The most distinctive feature of this site is an aspartate on a target strand, paired with a second aspartate in a nearby loop. Together they offer negative charge to whatever docks there. The target is a DUF6461 domain-containing protein from Streptosporangiaceae, possibly only one domain of it, and the binder is a nanobody. Every structure and every binding outcome described here is computed, a model's prediction and not an experimental measurement.

Target: MRSTYIGAVETAGWTVLIQLWAGSIALDRRLMHSLSQGSELVVVHRNLHATDYFIYVVDGEQITWFDQLCPQARSGSDPDRLVEDMREVGLDPDHDWSEPGIDATFPRSFALAKRITGLPFSRAMLDSRFLAAVIKVK
Starting nanobody: QVQLQESGGGLVQAGGSLRLSCAASAADFSRYRMGWYRQAPGKERAAAAAASPGGGTAAADSVKGRFTISRDNAKNTVYLQMNSLKPEDTAVYYCAAVYTDSFGNPYWGQGTQVTVSS

A model of the two together, with the target as the first chain:
Amino acid sequence: MRSTYIGAVETAGWTVLIQLWAGSIALDRRLMHSLSQGSELVVVHRNLHATDYFIYVVDGEQITWFDQLCPQARSGSDPDRLVEDMREVGLDPDHDWSEPGIDATFPRSFALAKRITGLPFSRAMLDSRFLAAVIKVK
Amino acid sequence: QVQLQESGGGLVQAGGSLRLSCAASAADFSRYRMGWYRQAPGKERAAAAAASPGGGTAAADSVKGRFTISRDNAKNTVYLQMNSLKPEDTAVYYCAAVYTDSFGNPYWGQGTQVTVSS
Repeated sequence: MRSTYIGAVETAGWTVLIQLWAGSIALDRRLMHSLSQGSELVVVHRNLHATDYFIYVVDGEQITWFDQLCPQARSGSDPDRLVEDMREVGLDPDHDWSEPGIDATFPRSFALAKRITGLPFSRAMLDSRFLAAVIKVK
Repeated sequence: QVQLQESGGGLVQAGGSLRLSCAASAADFSRYRMGWYRQAPGKERAAAAAASPGGGTAAADSVKGRFTISRDNAKNTVYLQMNSLKPEDTAVYYCAAVYTDSFGNPYWGQGTQVTVSS
């Protein structure tokens, strides 16, 4: 039987939350609103339930979000906010599908999160299935 | 609400082929990212192939060149063509649908068994 873990680490002006497994925090709009109030929140969601969302929230407002496998299909109040950073990490914002496909989307999503937060992410985190939420310290 | 039903699984010899189908009951099927996932005995469910709303496709490295996903939005159906099958491909294959315009849990089918004998 597997356990669900939530870890929190404060570093470089951010709090990093890691939730393994079917982390529902990223699907909870009220929680994301609360966590990002007066601050910023970056969510990289990958779990066993097929959802691979990238979400950027500022002061309760979902600035941009997308399915990591379909980065052209963006939503939010400013859906194109991260387009240049997405190009730099290989999450092609202009096409229906990004190369090189399924296995690369998760590392590239963490590379995008790094460009926003400045935080390095470990190889172990990139190789795991988990939810990571990164919150700017108020 | 989306319901998904897989079909086309069965027993096949190594080197053989199968074609899986997934019929969806969805009003806006074209707005979903469709995927085929598989779960082998004792392993976690893993993505095998995905098809974007616009028809772009990708596969996992383990099946690249052997499995091809396709979709027919007019029939609300997604397919998985599986060629050059290996015993390691033995698994329950699940169809999944993820809406791309809003957050939500994915919809899953009940699964279809694929067994590849050596």

Residues are numbered sequentially along each chain as shown, not by an antibody scheme.

The two target aspartates are D67 and D52. In the starting model, binder R33 (CDR1) forms salt bridges with both, hydrogen-bonds to the backbone of A50 and lies against L69 and C70. CDR2 runs along the target loop from D96 to G101, where S52 and G54 meet D96 and A58 sits on W97. CDR3 covers a greasier patch: F103 reaches R29, M32, Y53, I55, Q62 and W65, while V98 and P106 lie nearer A50.

### Trial 1: P53M + A96F

It seems that the P53M + A96F variant would bind the target far less strongly than the best design so far, here the starting nanobody. P53 (CDR2) had only light contact with target C70 and D96, and A96 (CDR3) only grazed A50. The model found no trustworthy placement for either new side chain. Phenylalanine is much larger than alanine, so crowding near A50 is a possible reason. The starting design was kept.

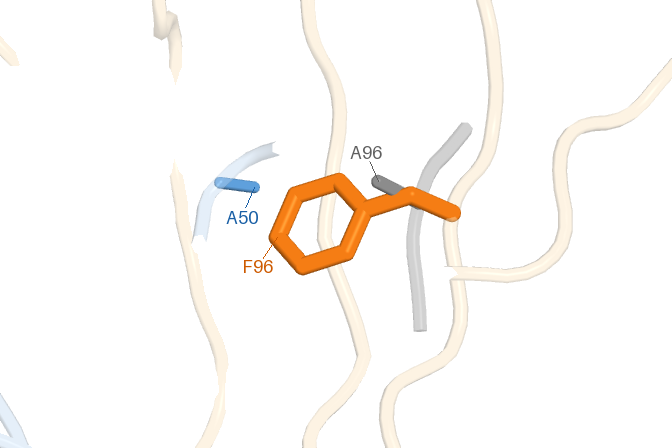
Close-up of A96F near target A50, with the old side chain gray, the new one orange and the target blue. Only one of the repeated predictions is pictured each time, with dashes for its possible hydrogen bonds; only those that persist from model to model count as bonds in the text.

### Trial 2: R33Y + V98P

Entry for R33Y + V98P: relative to the best design so far, predicted binding deteriorates sharply. R33 had held D52 and D67 through its charge, while V98 (CDR3) had rested on target A50 and Y53. Neither replacement could be placed reliably. Tyrosine carries no positive charge to answer the two aspartates, which probably hurt, though V98P may have contributed. Neither edit was kept.

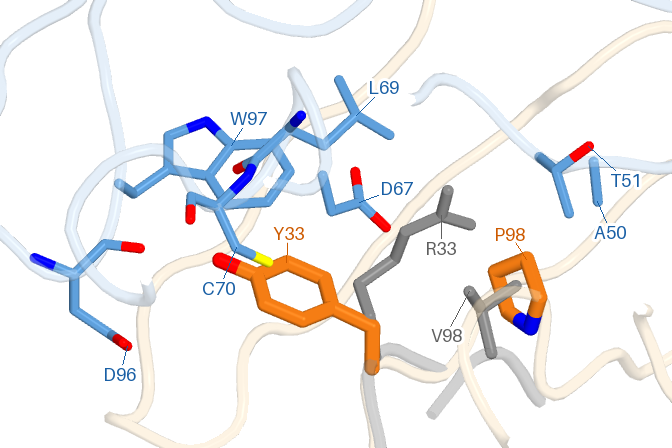
Close-up of R33Y and V98P, laid onto the earlier design's pose, with target A50, T51, D67, L69, C70, D96 and W97.

### Trial 3: S52D + Y99L

With S52D + Y99L introduced, the modelled complex with the target was much weaker. S52 (CDR2) had hydrogen-bonded to target D96 and sat against it; Y99 (CDR3) had made only slight contact with Y53. The variant gave no dependable contacts to read. An aspartate at 52 would put negative charge beside D96, so repulsion is a likely factor. The best design so far was unchanged.

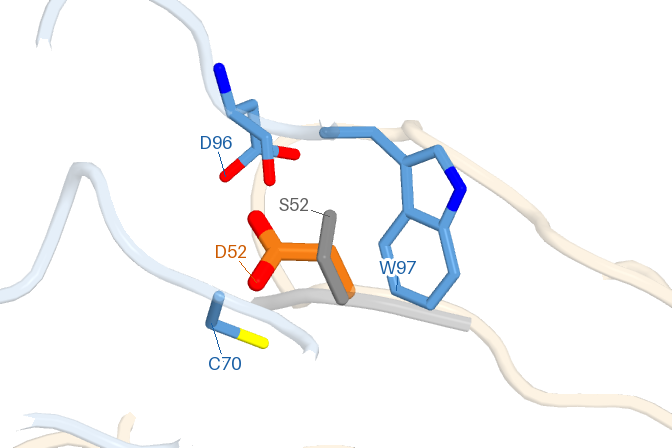
Close-up of S52D, laid onto the earlier design's pose, with target C70, D96 and W97.

### Trial 4: R33Y + G54D

The binder with R33Y + G54D was predicted to underperform the best design so far by a wide margin. R33 again gave up its place beside D52 and D67, this time together with G54 (CDR2), whose backbone had hydrogen-bonded to D96. The new contacts could not be modelled with confidence. The edits removed a positive charge and added a negative one at an acidic site, a plausible cause of the loss. Both were dropped.

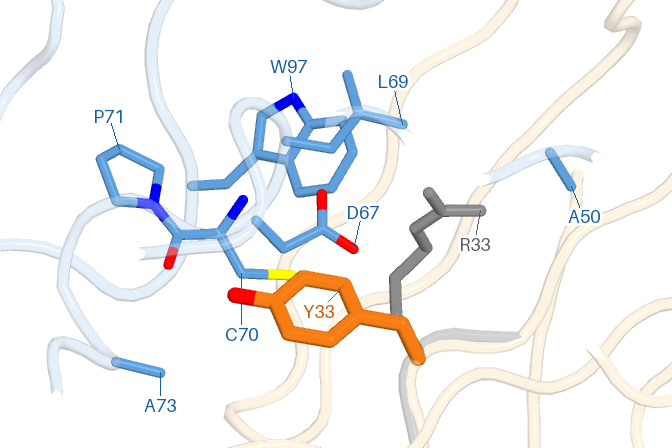
Close-up of R33Y, laid onto the earlier design's pose, with target A50, D67, L69, C70, P71, A73 and W97.

### Trial 5: T57R + A58V

Under T57R + A58V, predicted affinity for the target went down, plainly but not drastically. Both positions are in CDR2. R57 brushed W97 just as T57 had, so its longer, charged side chain found nothing new. V58 moved its packing from W97 and G101 to I102. Elsewhere, the G54 backbone bond to D96 and the V98 packing on A50 disappeared. The lost contacts probably outweighed the one gained, but the two edits cannot be separated. Neither was carried forward.

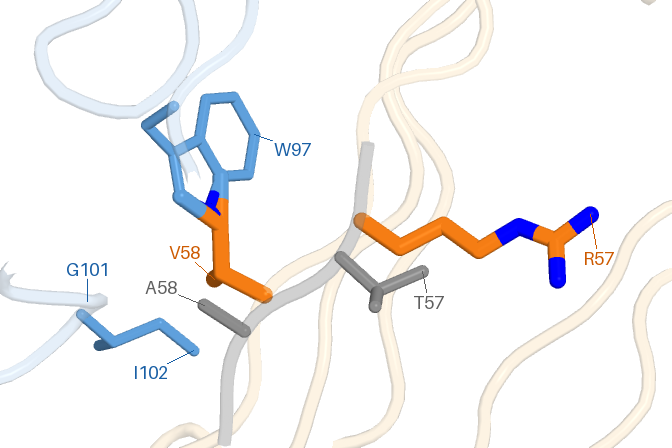
Close-up of A58V and T57R with target W97, G101 and I102.

### Trial 6: S52T + P53D

It seems that the S52T + P53D variant would bind the target less strongly than the best design so far, by a plain margin. S52 had bonded to D96, and neighboring P53 had lightly touched D96 and C70. No firm placement emerged for the new pair. Threonine keeps a hydroxyl, but D53 adds negative charge near D96, which may explain part of the drop. The starting design still stood.

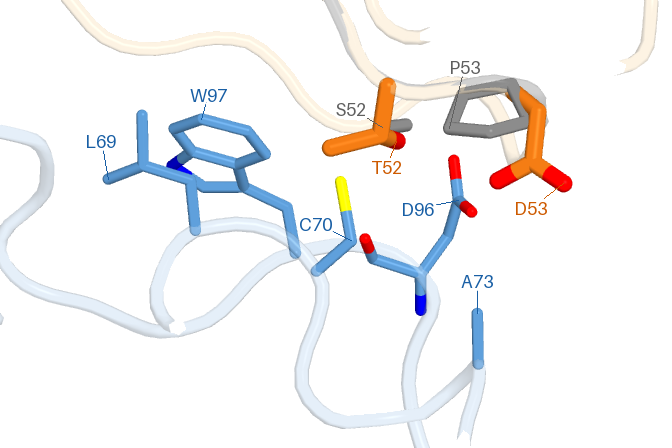
Close-up of S52T and P53D, laid onto the earlier design's pose, with target L69, C70, A73, D96 and W97.

### Trial 7: F103Q + P106A

Entry for F103Q + P106A: relative to the best design so far, predicted binding improves. Both positions are in CDR3. F103 had spread over R29, M32, Y53, I55, Q62 and W65; Q103 kept only Y53 and W65 as packing partners but gained a hydrogen bond to Q62. P106 had packed against H49, A50 and T51, and A106 merely grazed them. A polar side chain can pair with Q62 where phenylalanine cannot, which may have helped. Both edits were carried forward.

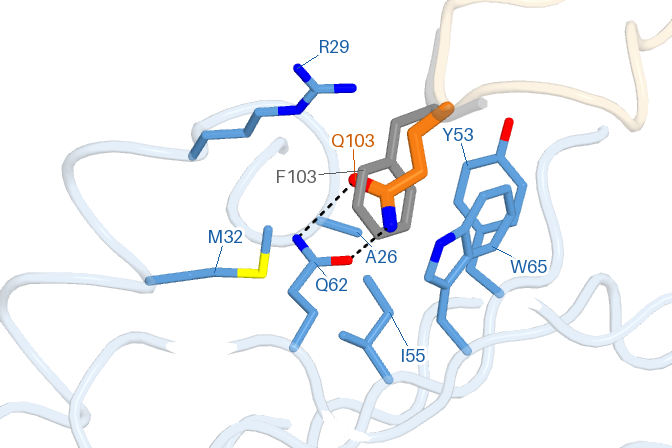
Close-up of F103Q with target A26, R29, M32, Y53, I55, Q62 and W65.

### Trial 8: S52H + A106T

With S52H + A106T introduced, the modelled complex with the target was much weaker. S52 still bonded to D96 in the best design so far, and A106 made only light contact with H49, A50 and T51. The variant's own contacts were too uncertain to interpret. Histidine is considerably bulkier than serine, so lack of room beside D96 is one possible reason. S52 and A106 were retained.

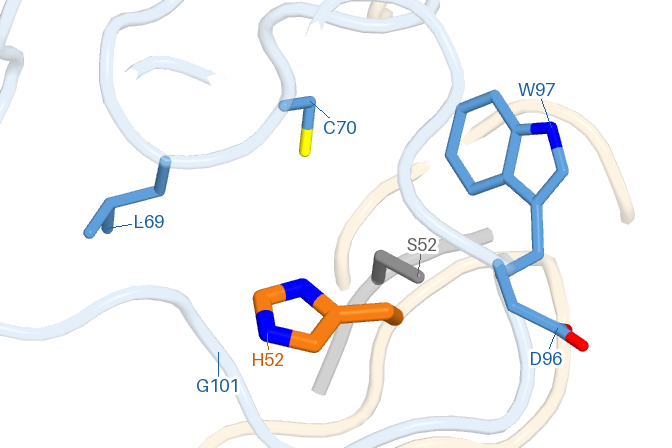
Close-up of S52H with target L69, C70, D96, W97 and G101.

### Trial 9: D101V + A106P

The binder with D101V + A106P was predicted to match the best design so far. D101 (CDR3) had lightly touched W65; V101 did the same and also grazed S75. P106 recovered its packing on H49, A50 and T51, yet the prediction hardly moved. That packing may therefore be worth little, unless D101V masked a benefit. Neither edit was adopted, leaving D101 and A106 in place.

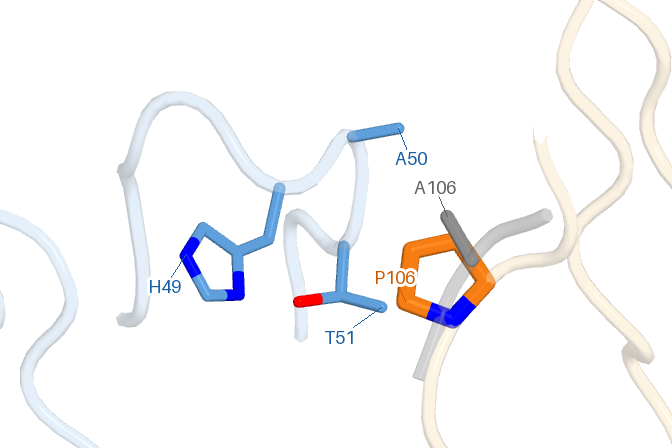
Close-up of A106P with target H49, A50 and T51.

### Trial 10: A58P + G104E

Under A58P + G104E, predicted affinity for the target went up. A58 had packed only on W97 in the best design so far; P58 packed against W97, S98, G101 and I102. In CDR3, E104 kept the backbone hydrogen bond to Y53 that G104 had made, and its side chain showed no contact of its own. R33 also settled against D67, while backbone bonds from G56 to D96 and from D61 to D103 were lost. The larger, nonpolar surface of proline may account for some of the gain, though G104E came with it. Both edits were kept.

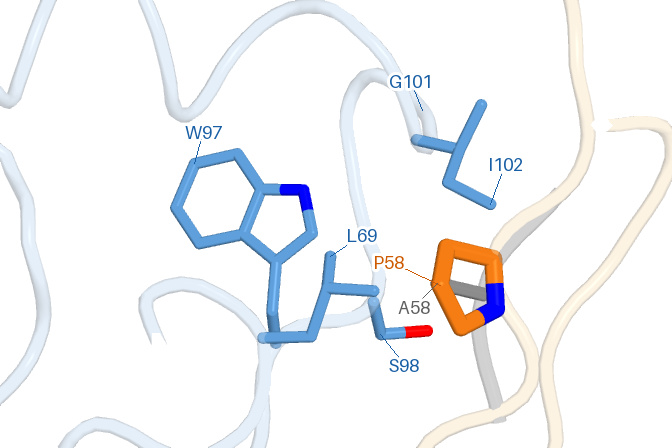
Close-up of A58P with target L69, W97, S98, G101 and I102.

### Trial 11: S52W + E104Y

It seems that the S52W + E104Y variant would bind the target far less strongly than the best design so far. S52 had sat against D96, and the backbone of E104 had bonded to Y53. Neither new aromatic residue gave a pose that could be relied on. Tryptophan is far larger than serine, so crowding at 52 is a reasonable suspicion, but E104Y could share the blame. Both were discarded.

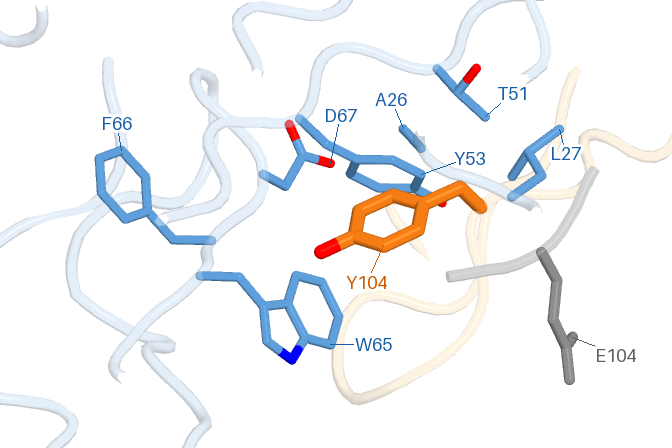
Close-up of E104Y, laid onto the earlier design's pose, with target A26, L27, T51, Y53, W65, F66 and D67.

### Trial 12: P58A + Q103Y

Entry for P58A + Q103Y: relative to the best design so far, predicted binding deteriorates sharply. A58 fell back to W97 alone, losing S98, G101 and I102. Y103 kept the hydrogen bond to Q62 and packed broadly over A26, L27, R29, M32, Y53, I55, Q62 and W65. S52 regained its bond to D96, while R33 lost its packing on D67. The smaller side chain at 58 may explain part of the loss, but the richer contacts at 103 do not explain its size. P58 and Q103 stayed.

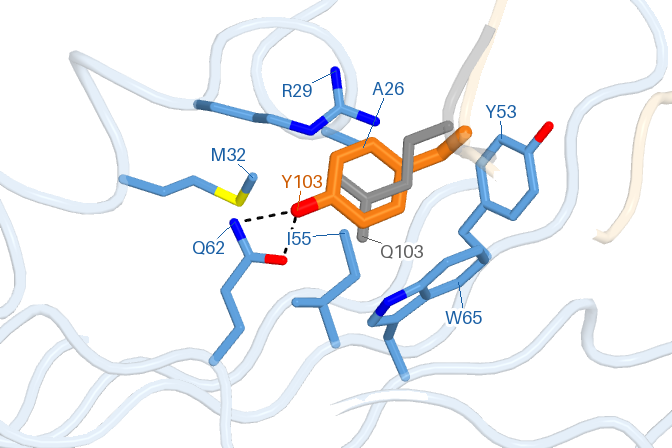
Close-up of Q103Y with target A26, R29, M32, Y53, I55, Q62 and W65.

### Trial 13: P53V + D101V

With P53V + D101V introduced, the modelled complex with the target was tighter. P53 had only skimmed C70 and D96, whereas V53 packed against C70. V101 lightly touched W65 and S75, as it had in trial 9. Around them, E44 came to rest on R129, S52 bonded to D96, and the T57 backbone bonded to S98. Compact, nonpolar V53 probably suits C70. D101V had brought no visible gain alongside A106P, but its share here remains unresolved. Both edits were carried forward.

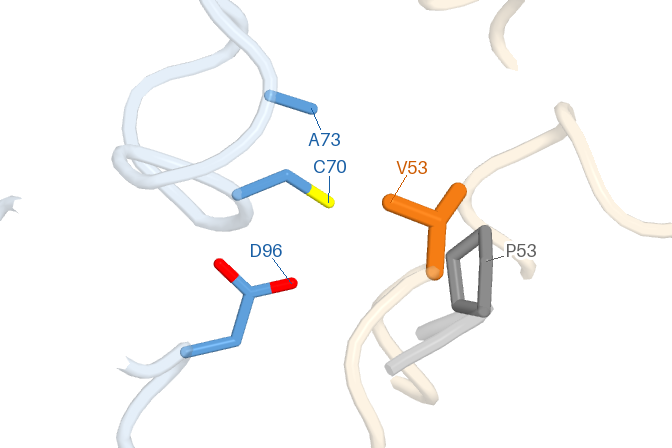
Close-up of P53V with target C70, A73 and D96.

### Trial 14: T57L + E104P

The binder with T57L + E104P was predicted to underperform the best design so far by a wide margin. T57 had bonded to S98 through both its backbone and its side chain, and E104 had held Y53 through its backbone. The replacements could not be positioned with any certainty. Leucine's side chain cannot hydrogen-bond to S98, a likely cost, although E104P is an equally open suspect. T57 and E104 were retained.

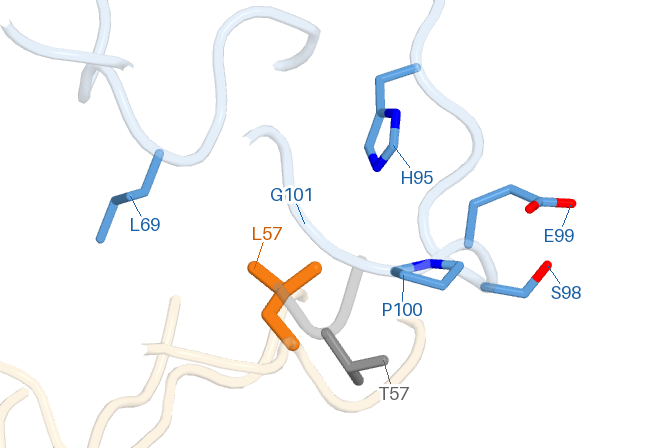
Close-up of T57L with target L69, H95, S98, E99, P100 and G101.

### Trial 15: T57Q + P58N

Under T57Q + P58N, predicted affinity for the target went down by a large margin. Q57 lost both bonds to S98 and only grazed P100 and G101. N58 gave up the packing on S98, G101 and I102 for a hydrogen bond to the backbone of I102. V53 gained W97, but E44 left R129, A47 left I102, and S52 lost its bond to D96. Exchanging nonpolar proline for polar asparagine probably cost useful packing. Neither edit was kept.

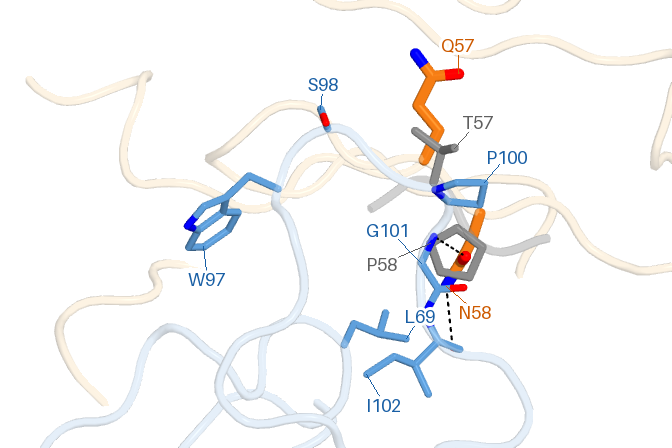
Close-up of P58N and T57Q with target L69, W97, S98, P100, G101 and I102.

### The best design overall

The best design is the one from trial 13, carrying P53V, A58P, D101V, F103Q, G104E and P106A. It is predicted to bind far better than the starting nanobody. Its modelled interface keeps R33 on D52 and D67, and includes salt bridges from E44 to R129 and from K64 to E99.

Final nanobody: QVQLQESGGGLVQAGGSLRLSCAASAADFSRYRMGWYRQAPGKERAAAAAASVGGGTPAADSVKGRFTISRDNAKNTVYLQMNSLKPEDTAVYYCAAVYTVSQENAYWGQGTQVTVSS

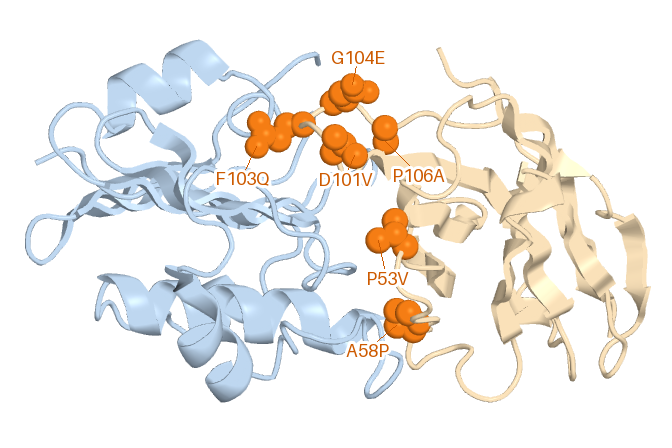
The whole final complex, with the target pale blue, the binder pale orange and the side chains that differ from the start shown as orange spheres.

### What this target wants from a binder

The predictions favor a positive charge at 33, facing D52 and D67: both trials with R33Y fell far behind, though each carried a second edit. Beside D96, they favor keeping S52. Aspartate, threonine, histidine and tryptophan there all came with losses, so neither a retained hydroxyl nor added bulk was enough to rescue the position. Extra acids near D96 look unwise.

Position 53 appears to suit a compact nonpolar side chain such as valine; methionine and aspartate came with losses. Along the S98 to I102 stretch, T57 and P58 form the preferred pair, one bonding to S98 and the other packing. Arginine, leucine and glutamine at 57, and valine, alanine and asparagine at 58, all appeared in weaker variants.

In CDR3, glutamine at 103 is favored over the original phenylalanine, and the tyrosine result warns that more contact need not mean tighter predicted binding. Glutamate at 104 is compatible with the best design, while tyrosine and proline there came with large losses. Position 106 seems forgiving between alanine and proline. Because every trial changed two residues, these are preferences to test singly, not settled rules.